The target is small ribosomal subunit protein bS20 from Alphaproteobacteria: MANHKSAKKRSRQALKRNQVNRSLMSKIRKNINDFKQQILSKQTTEIHKSFAKINSSLARAAKKGLIKKEYVSRKLSSLSEQINKI

The starting design is a 67-residue minibinder: NAAERLMRATDRLLRLFERAEEELPGDPEAQDRIFRKIAKALDEMTDIIEEAEREQERRRRRRRGHQ

The site is mostly helical. The binder's first helix lies along a stretch of the target where hydrophobic Met25, Ile28, Ile32, Phe35 and Ile39 mix with positively charged Arg29 and Lys36. After a loop, its second helix passes target Lys68, Tyr71 and Leu76.

All structures and outcomes here come from prediction, not measurement. Each candidate edits the working design, meaning the best binder so far, and is compared with it.

## Candidate 1: positions 17 and 24

Binder Phe17 rests against target Met25, Ile28, Ile32 and Leu58, while Leu24 in the binder's loop meets target Asn21 and Arg22. What happens on changing phenylalanine 17 to isoleucine and leucine 24 to lysine?

Computed binding goes down, and the model cannot place the binder reliably. The lysine may be repelled by target Arg22, though its effect cannot be separated from that of the isoleucine.

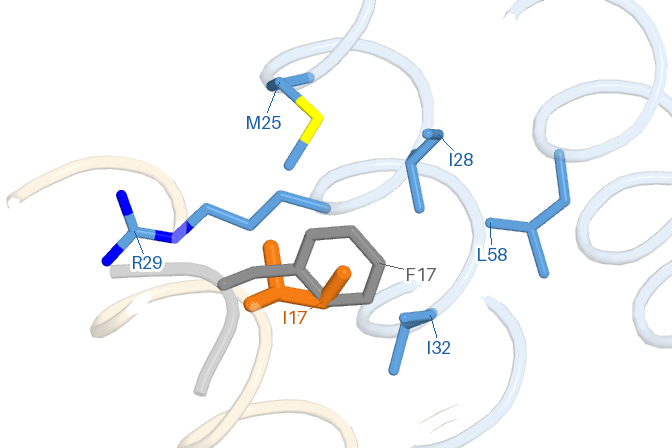
Phenylalanine 17 to isoleucine, with the old side chain gray, the new one orange, and target Met25, Ile28, Ile32 and Leu58 blue. These views use one predicted model apiece and draw its polar contacts as dashes; only those that persist from model to model count as bonds in the text.

## Candidate 2: positions 21 and 24

Binder Glu21 forms a salt bridge, a pairing of opposite charges, with target Arg29. How does glutamate 21 to valine fare alongside leucine 24 to tyrosine, beside target Asn21 and Arg22?

The pair scores below the working design. No dependable arrangement emerges, but valine cannot form a salt bridge, which is one plausible cost.

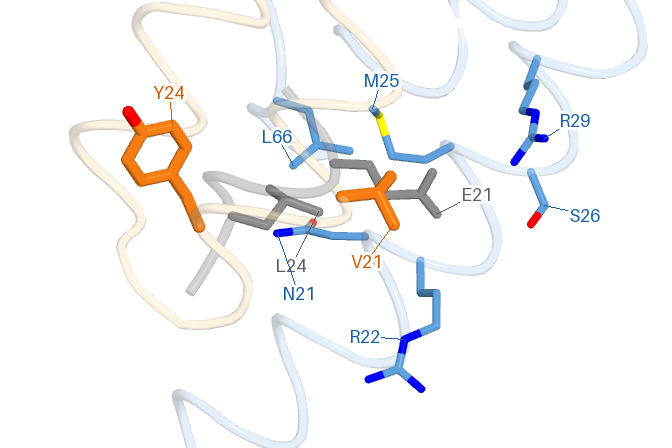
Glutamate 21 to valine and leucine 24 to tyrosine, near target Asn21, Arg22 and Arg29.

## Candidate 3: positions 24 and 50

Leucine 24 to methionine keeps a hydrophobic residue by target Asn21 and Arg22, and glutamate 50 to aspartate shortens an acid that only grazes target Lys75. Do such conservative edits matter?

Together they are expected to hurt. The binder's placement is uncertain, so contacts offer no explanation.

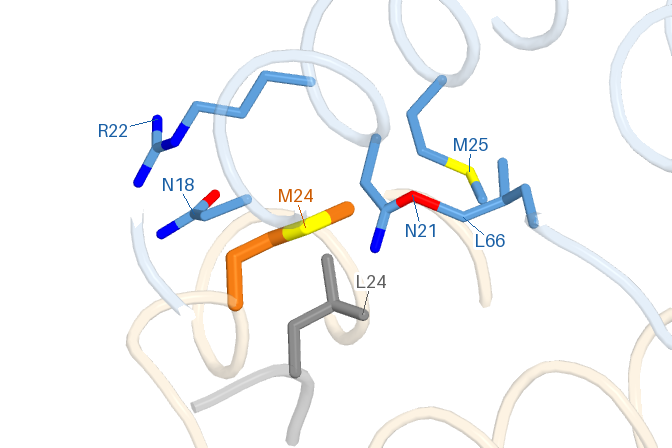
Leucine 24 to methionine, near target Asn21, Arg22 and Leu66.

## Candidate 4: positions 14, 24 and 50

Binder Leu14 touches target Ile32. What follows from leucine 14 to phenylalanine, combined with leucine 24 to proline by target Asn21 and Arg22, and glutamate 50 to aspartate near target Lys75?

By the model, this candidate is less likely to bind, and it has no settled position. Proline may restrict the loop, or the added ring may crowd target Ile32.

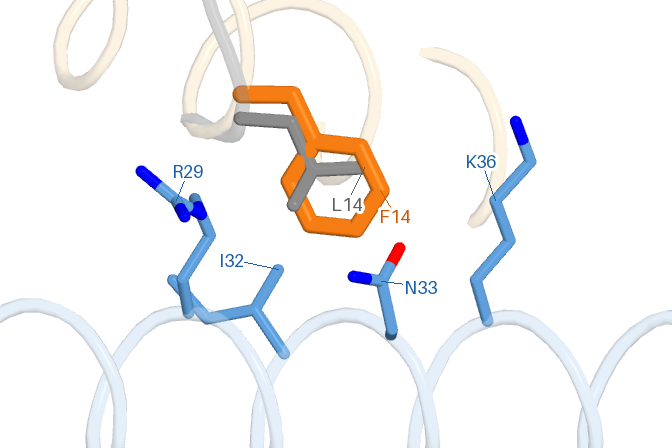
Leucine 14 to phenylalanine, overlaid on the earlier pose near target Arg29 and Ile32.

## Candidate 5: positions 17 and 21

Binder Phe17 covers the hydrophobic patch around target Ile28, and binder Glu21 pairs with target Arg29. What comes of phenylalanine 17 to methionine with glutamate 21 to glutamine?

Computed binding falls, leaving no trustworthy structure. Glutamine keeps roughly the shape of glutamate without its charge, so weaker attraction to the arginine may contribute.

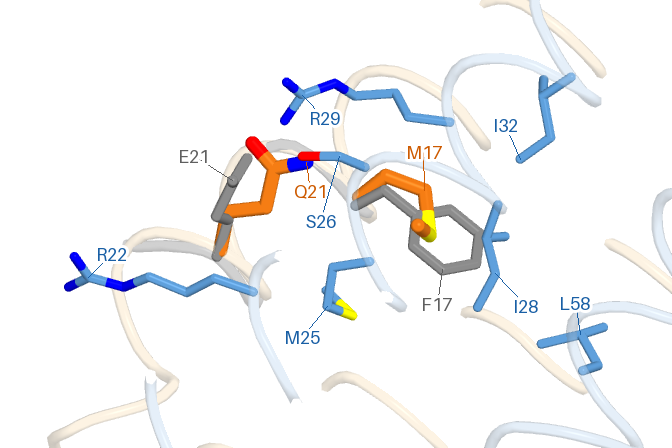
Phenylalanine 17 to methionine and glutamate 21 to glutamine, overlaid on the earlier pose near target Met25, Ile28 and Arg29.

## Candidate 6: positions 10, 11 and 13

On the binder, Thr10 leans on target Lys36, Asp11 forms a salt bridge with that lysine, and Leu13 touches target Ile32. What about threonine 10 to glutamate, aspartate 11 to glutamine and leucine 13 to phenylalanine?

The trio scores below the working design, with its contacts unresolved. Moving the acid one position turns it about a hundred degrees around the helix, which may spoil the charge pairing.

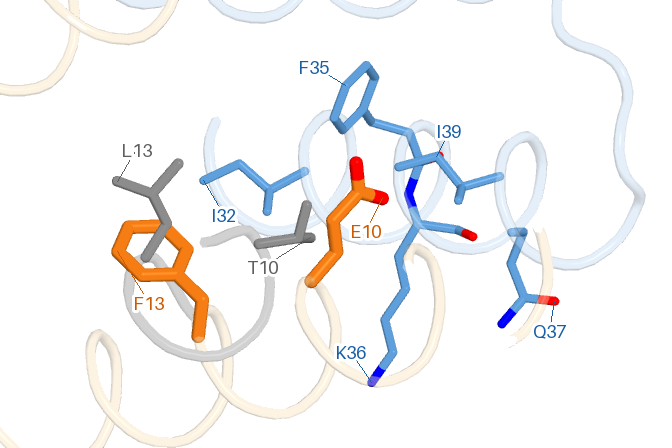
Threonine 10 to glutamate and leucine 13 to phenylalanine, overlaid on the earlier pose near target Ile32 and Lys36.

## Candidate 7: positions 6 and 21

Leucine 6 to phenylalanine enlarges a side chain touching target Phe35, while glutamate 21 to aspartate shortens the partner of target Arg29. Which way does the prediction move?

These edits are expected to hurt, so the starting sequence remains the working design. Aspartate may fall short of the arginine, but with no reliable complex, the new ring is equally suspect.

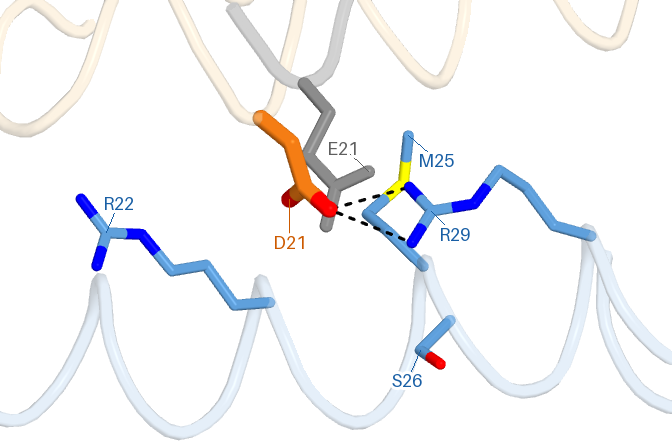
Glutamate 21 to aspartate, near target Met25, Ser26 and Arg29.

## Candidate 8: positions 35 and 49

On the binder's second helix, Phe35 lies against target Met25, Ile67 and Tyr71, and binder Ile49 meets target Phe51. What is the effect of phenylalanine 35 to serine and isoleucine 49 to valine?

Computed binding goes up sharply, and this becomes the working design. Binder Ser35 hydrogen-bonds to the backbone of target Lys68 and nestles against that residue and target Tyr71. Binder Val49 meets target Gln82 and Ile86.

The whole binder shifts. Its Leu14 and Glu18 gain packing against target Arg29, and its Asp11 against target Lys36, while its Leu24 leaves target Asn21 and Arg22 and its Leu42 leaves target Phe51. Removing the ring plausibly lets the helices settle differently, although neither edit is tested alone.

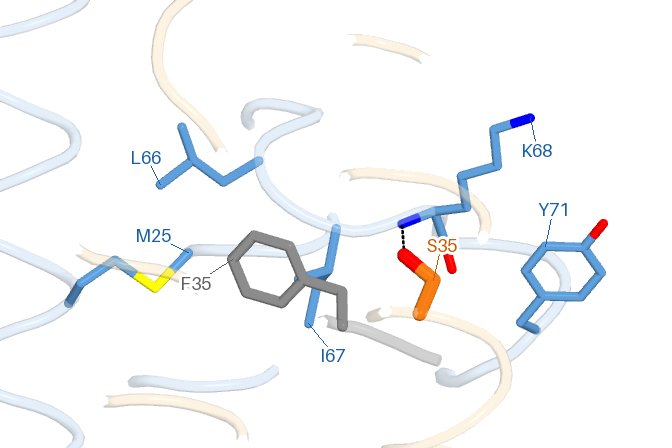
Phenylalanine 35 to serine, near target Ile67, Lys68 and Tyr71.

## Candidate 9: positions 31 and 43

Binder Gln31 now hydrogen-bonds to the backbone of target Gly65 and touches target Leu66 and Lys68. Binder Asp43 has a salt bridge to target Lys75. How do glutamine 31 to methionine and aspartate 43 to isoleucine fare?

They score far below the working design, and the model finds no convincing fit. Neither hydrophobic replacement can make the earlier polar bond, a likely reason for the loss.

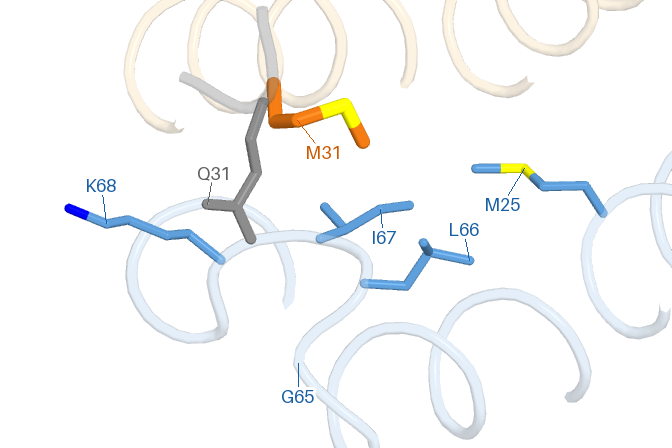
Glutamine 31 to methionine, near target Gly65, Leu66 and Lys68.

## Candidate 10: positions 21, 36 and 43

Binder Glu21 and Asp43 pair with target Arg29 and Lys75 respectively, and binder Arg36 lies on target Tyr71. What results from glutamate 21 to leucine, arginine 36 to lysine and aspartate 43 to proline?

The model makes this candidate much less likely to bind and leaves its placement unclear. Both acids are gone, and proline, which lacks a backbone amide hydrogen, may also disrupt the second helix.

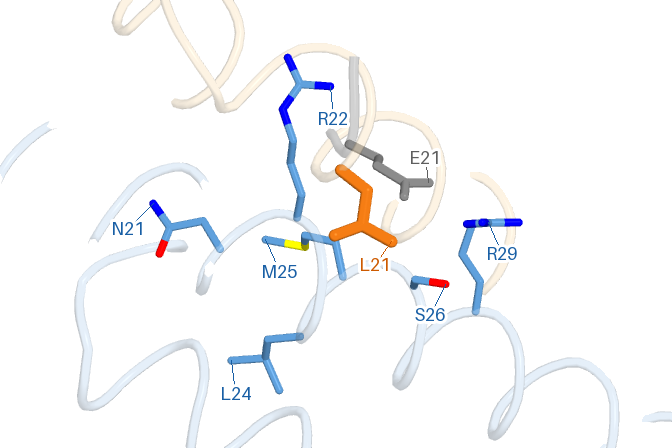
Glutamate 21 to leucine, overlaid on the earlier pose near target Met25, Ser26 and Arg29.

## Candidate 11: positions 7 and 35

Binder Met7 touches target Lys36, Ile39 and Leu40, and binder Ser35 bonds to the backbone of target Lys68. What do methionine 7 to glutamine and serine 35 to phenylalanine do?

Computed binding drops steeply, with no credible pose. This fits the idea that a ring at binder position 35 obstructs the shifted arrangement, but polar glutamine may also suit its hydrophobic neighbors poorly.

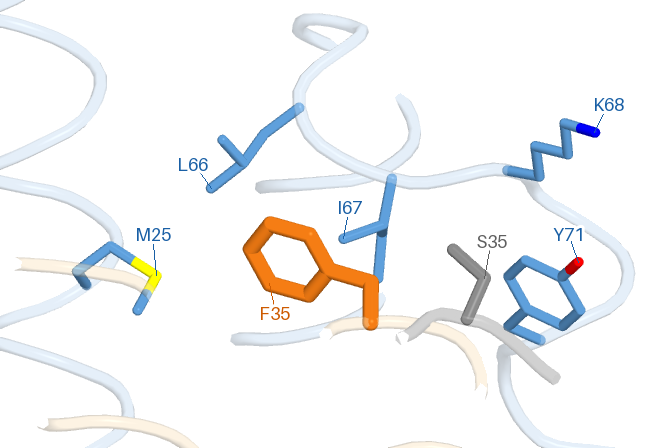
Serine 35 to phenylalanine, near target Ile67, Lys68 and Tyr71.

## Candidate 12: positions 13 and 46

Binder Leu13 meets target Ile32, while binder Thr46 touches target Ser78 and Leu79 and hydrogen-bonds to the latter's backbone. Where do leucine 13 to valine and threonine 46 to methionine lead?

They are expected to hurt greatly. The new contacts cannot be read reliably, but methionine lacks threonine's hydroxyl, and valine may be too short to reach the isoleucine.

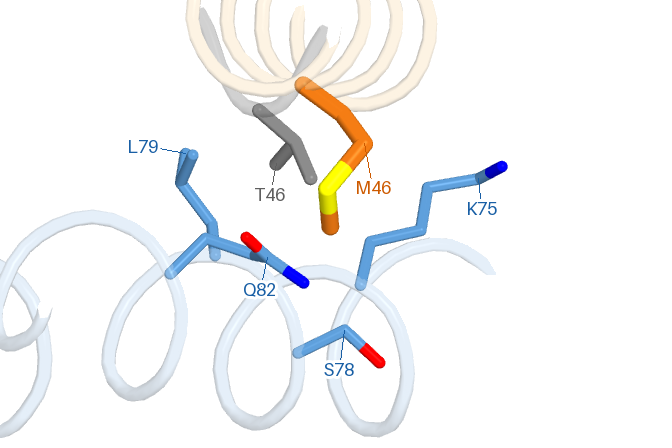
Threonine 46 to methionine, near target Ser78, Leu79 and Gln82.

## Candidate 13: positions 17 and 50

Binder Phe17 still covers target Met25, Ile28, Ile32 and Leu58, and binder Glu50 now rests on target Gln82. What if both shrink, phenylalanine 17 to alanine and glutamate 50 to aspartate?

The result scores far below the working design. Binder Ala17 only brushes target Met25, Ile28, Arg29 and Ile32, and binder Asp50 scarcely reaches target Gln82. Packing also disappears between binder Asp11 and target Lys36, and between binder Thr46 and target Ser78 and Leu79. Alanine probably leaves the patch underfilled, though the shorter acid may share the cost.

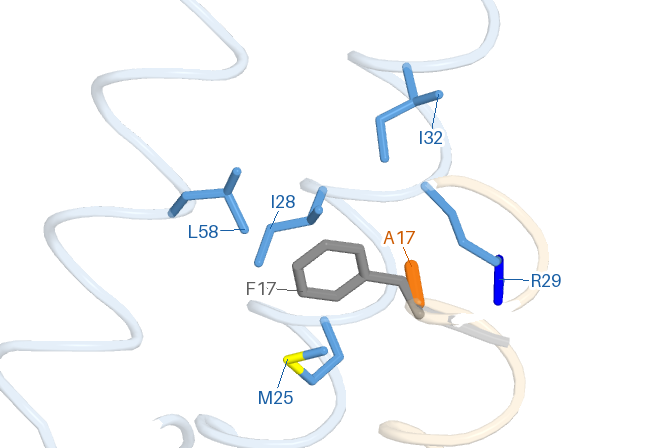
Phenylalanine 17 to alanine, near target Met25, Ile28, Arg29 and Ile32.

## Candidate 14: positions 6 and 13

Binder Leu6 and Leu13 contact target Ile39 and Ile32 respectively. How does the design respond to leucine 6 to aspartate and leucine 13 to methionine?

Computed binding goes down a long way. Neither new residue keeps a consistent hold on the target, and the binder moves. Its Gln31 gains packing against target Gly65 and Ile67, and its Ile38 against target Leu58, but its Thr10 and Asp11 lose packing against target Lys36, as does its Phe17 against target Met25. A charge facing hydrophobic surface may dislodge the first helix.

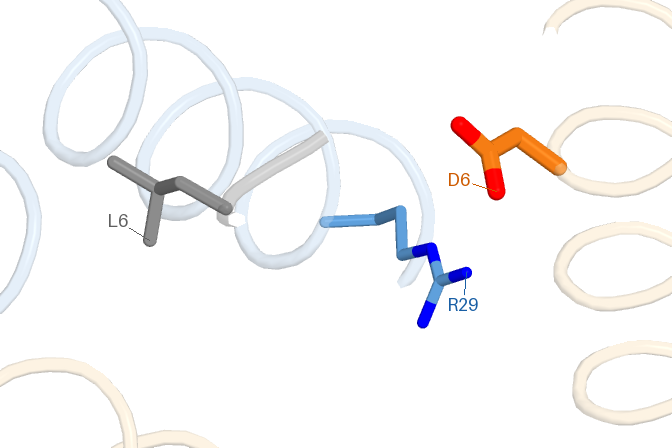
Leucine 6 to aspartate, with the old binder overlaid on the new pose and target Arg29 drawn.

## Candidate 15: positions 10 and 43

Binder Thr10 sits against target Phe35 and Lys36, and binder Asp43 pairs with target Lys75. What happens when both grow, threonine 10 to tyrosine and aspartate 43 to glutamate?

Binding becomes far less likely, by the model, and no clear complex forms. Tyrosine may be too bulky here, or the longer acid may misalign the salt bridge.

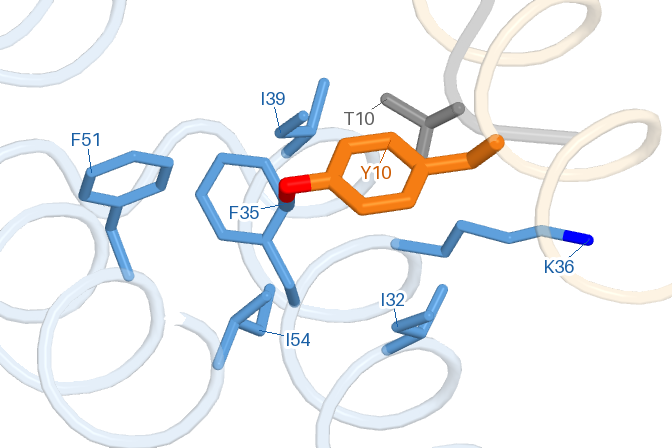
Threonine 10 to tyrosine, near target Phe35, Lys36 and Ile39.

## Candidate 16: positions 18 and 39

Binder Glu18 lies against target Arg29, and binder Ala39 against target Tyr71. What comes of glutamate 18 to glutamine and alanine 39 to glycine?

The candidate scores above the working design and replaces it. Binder Gln18 keeps the arginine contact, suggesting that it needs no charge, while binder Gly39 only skims target Tyr71 and Lys75. Glycine might relieve crowding, but the contacts do not clearly explain the gain.

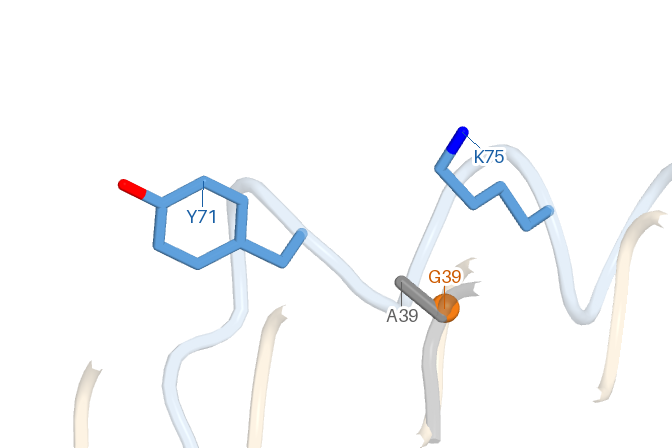
Alanine 39 to glycine, near target Tyr71 and Lys75.

## Candidate 17: positions 7, 35 and 63

Binder Met7 meets target Lys36, Ile39 and Leu40, binder Ser35 fits against target Lys68 and Tyr71, and binder Arg63 has no regular partner. What about methionine 7 to alanine, serine 35 to lysine and arginine 63 to glycine?

The combination is expected to hurt badly, and the binder's position becomes uncertain. Alanine likely gives up hydrophobic contact, while lysine may crowd and repel target Lys68.

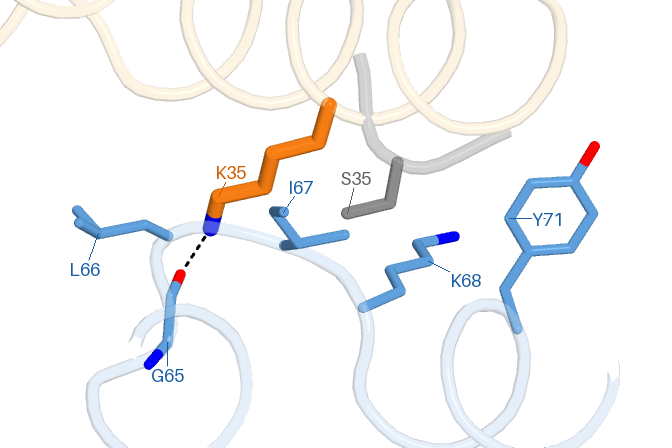
Serine 35 to lysine, near target Ile67, Lys68 and Tyr71.

## Candidate 18: positions 17, 25 and 56

Binder Phe17 touches target Met25, Ile28, Ile32, Leu58 and Ile67. Binder Pro25 grazes target Asn18, and binder Gln56 makes no lasting contact. How do phenylalanine 17 to valine, proline 25 to glycine and glutamine 56 to arginine fare?

Computed binding goes up, and all three edits enter the working design. Binder Val17 fits against target Ile28, Arg29 and Ile32, while the other two new residues have no steady partner. Binder Leu24 regains target Asn21 and Arg22 and adds target Leu66, although binder Ala20 and Gln31 lose packing against target Met25 and Lys68 respectively. A smaller side chain and a more flexible loop may together let the leucine approach.

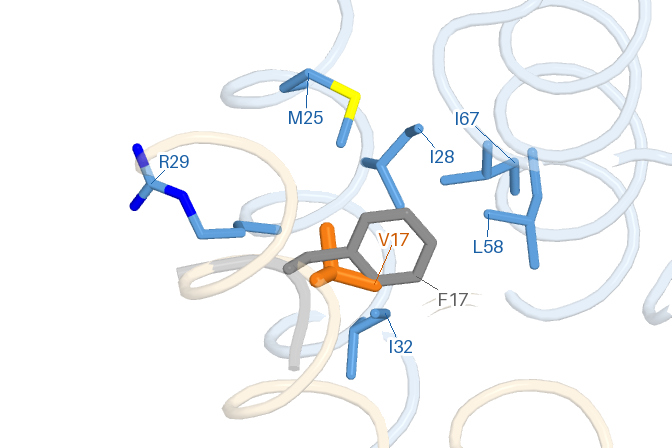
Phenylalanine 17 to valine, near target Ile28, Arg29 and Ile32.

## Candidate 19: positions 6 and 35

Binder Leu6 rests on target Ile39, and binder Ser35 bonds to the backbone of target Lys68. What follows from leucine 6 to lysine and serine 35 to arginine?

This pair scores far below the working design and yields no dependable structure. One new positive charge would face hydrophobic surface and the other a lysine, so either could be responsible.

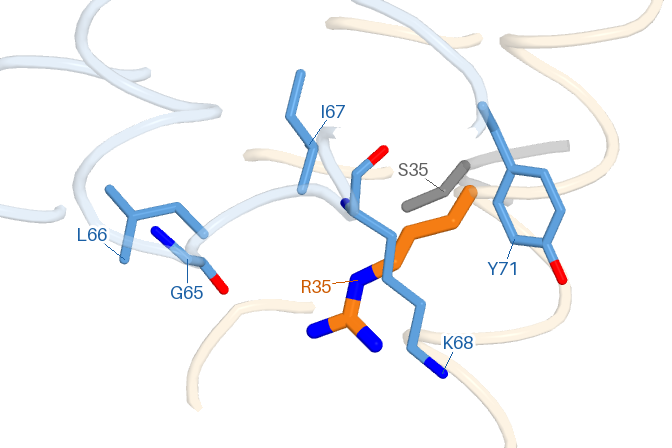
Serine 35 to arginine, overlaid on the earlier pose near target Lys68 and Tyr71.

## The resulting design

The best design overall is candidate 18: NAAERLMRATDRLLRLVQRAEEELGGDPEAQDRISRKIGKALDEMTDIVEEAERERERRRRRRRGHQ

It scores far above the start and has a confidently predicted interface. It carries Ser35 and Val49 from candidate 8, Gln18 and Gly39 from candidate 16, and its own Val17, Gly25 and Arg56.

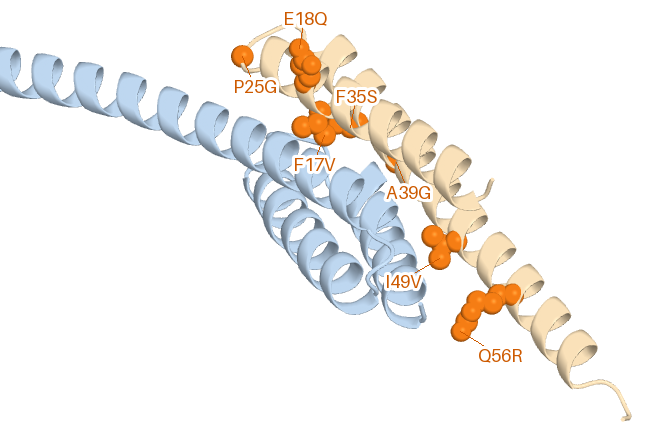
The final complex, with the target pale blue, the binder pale orange, and side chains that differ from the start as orange spheres.

Because every candidate combines edits, preferences at single positions are inferences. On the binder's first helix, the predictions favor hydrophobic Leu6, Met7, Leu13 and Leu14 along the surface formed by target Ile32, Ile39 and Leu40, with compact binder Thr10 between them. Binder position 17 needs no ring: valine appears in a gain, although isoleucine, methionine and alanine appear in losses with other accompanying edits. In the loop, the favored pairing is Leu24 with Gly25.

Around this core, the predictions favor acids at binder positions 11, 21, 32 and 43, facing target Lys36, Arg29, Lys68 and Lys75 respectively. On the second helix they favor polar Gln31 and small Ser35 bonding to the backbone of the target's loop, little bulk at position 39, and binder Thr46 and Val49 against target Leu79, Gln82 and Ile86. They disfavor charge at binder position 6, large side chains at 10, 35 and 46, and removing or resizing the acids that form salt bridges.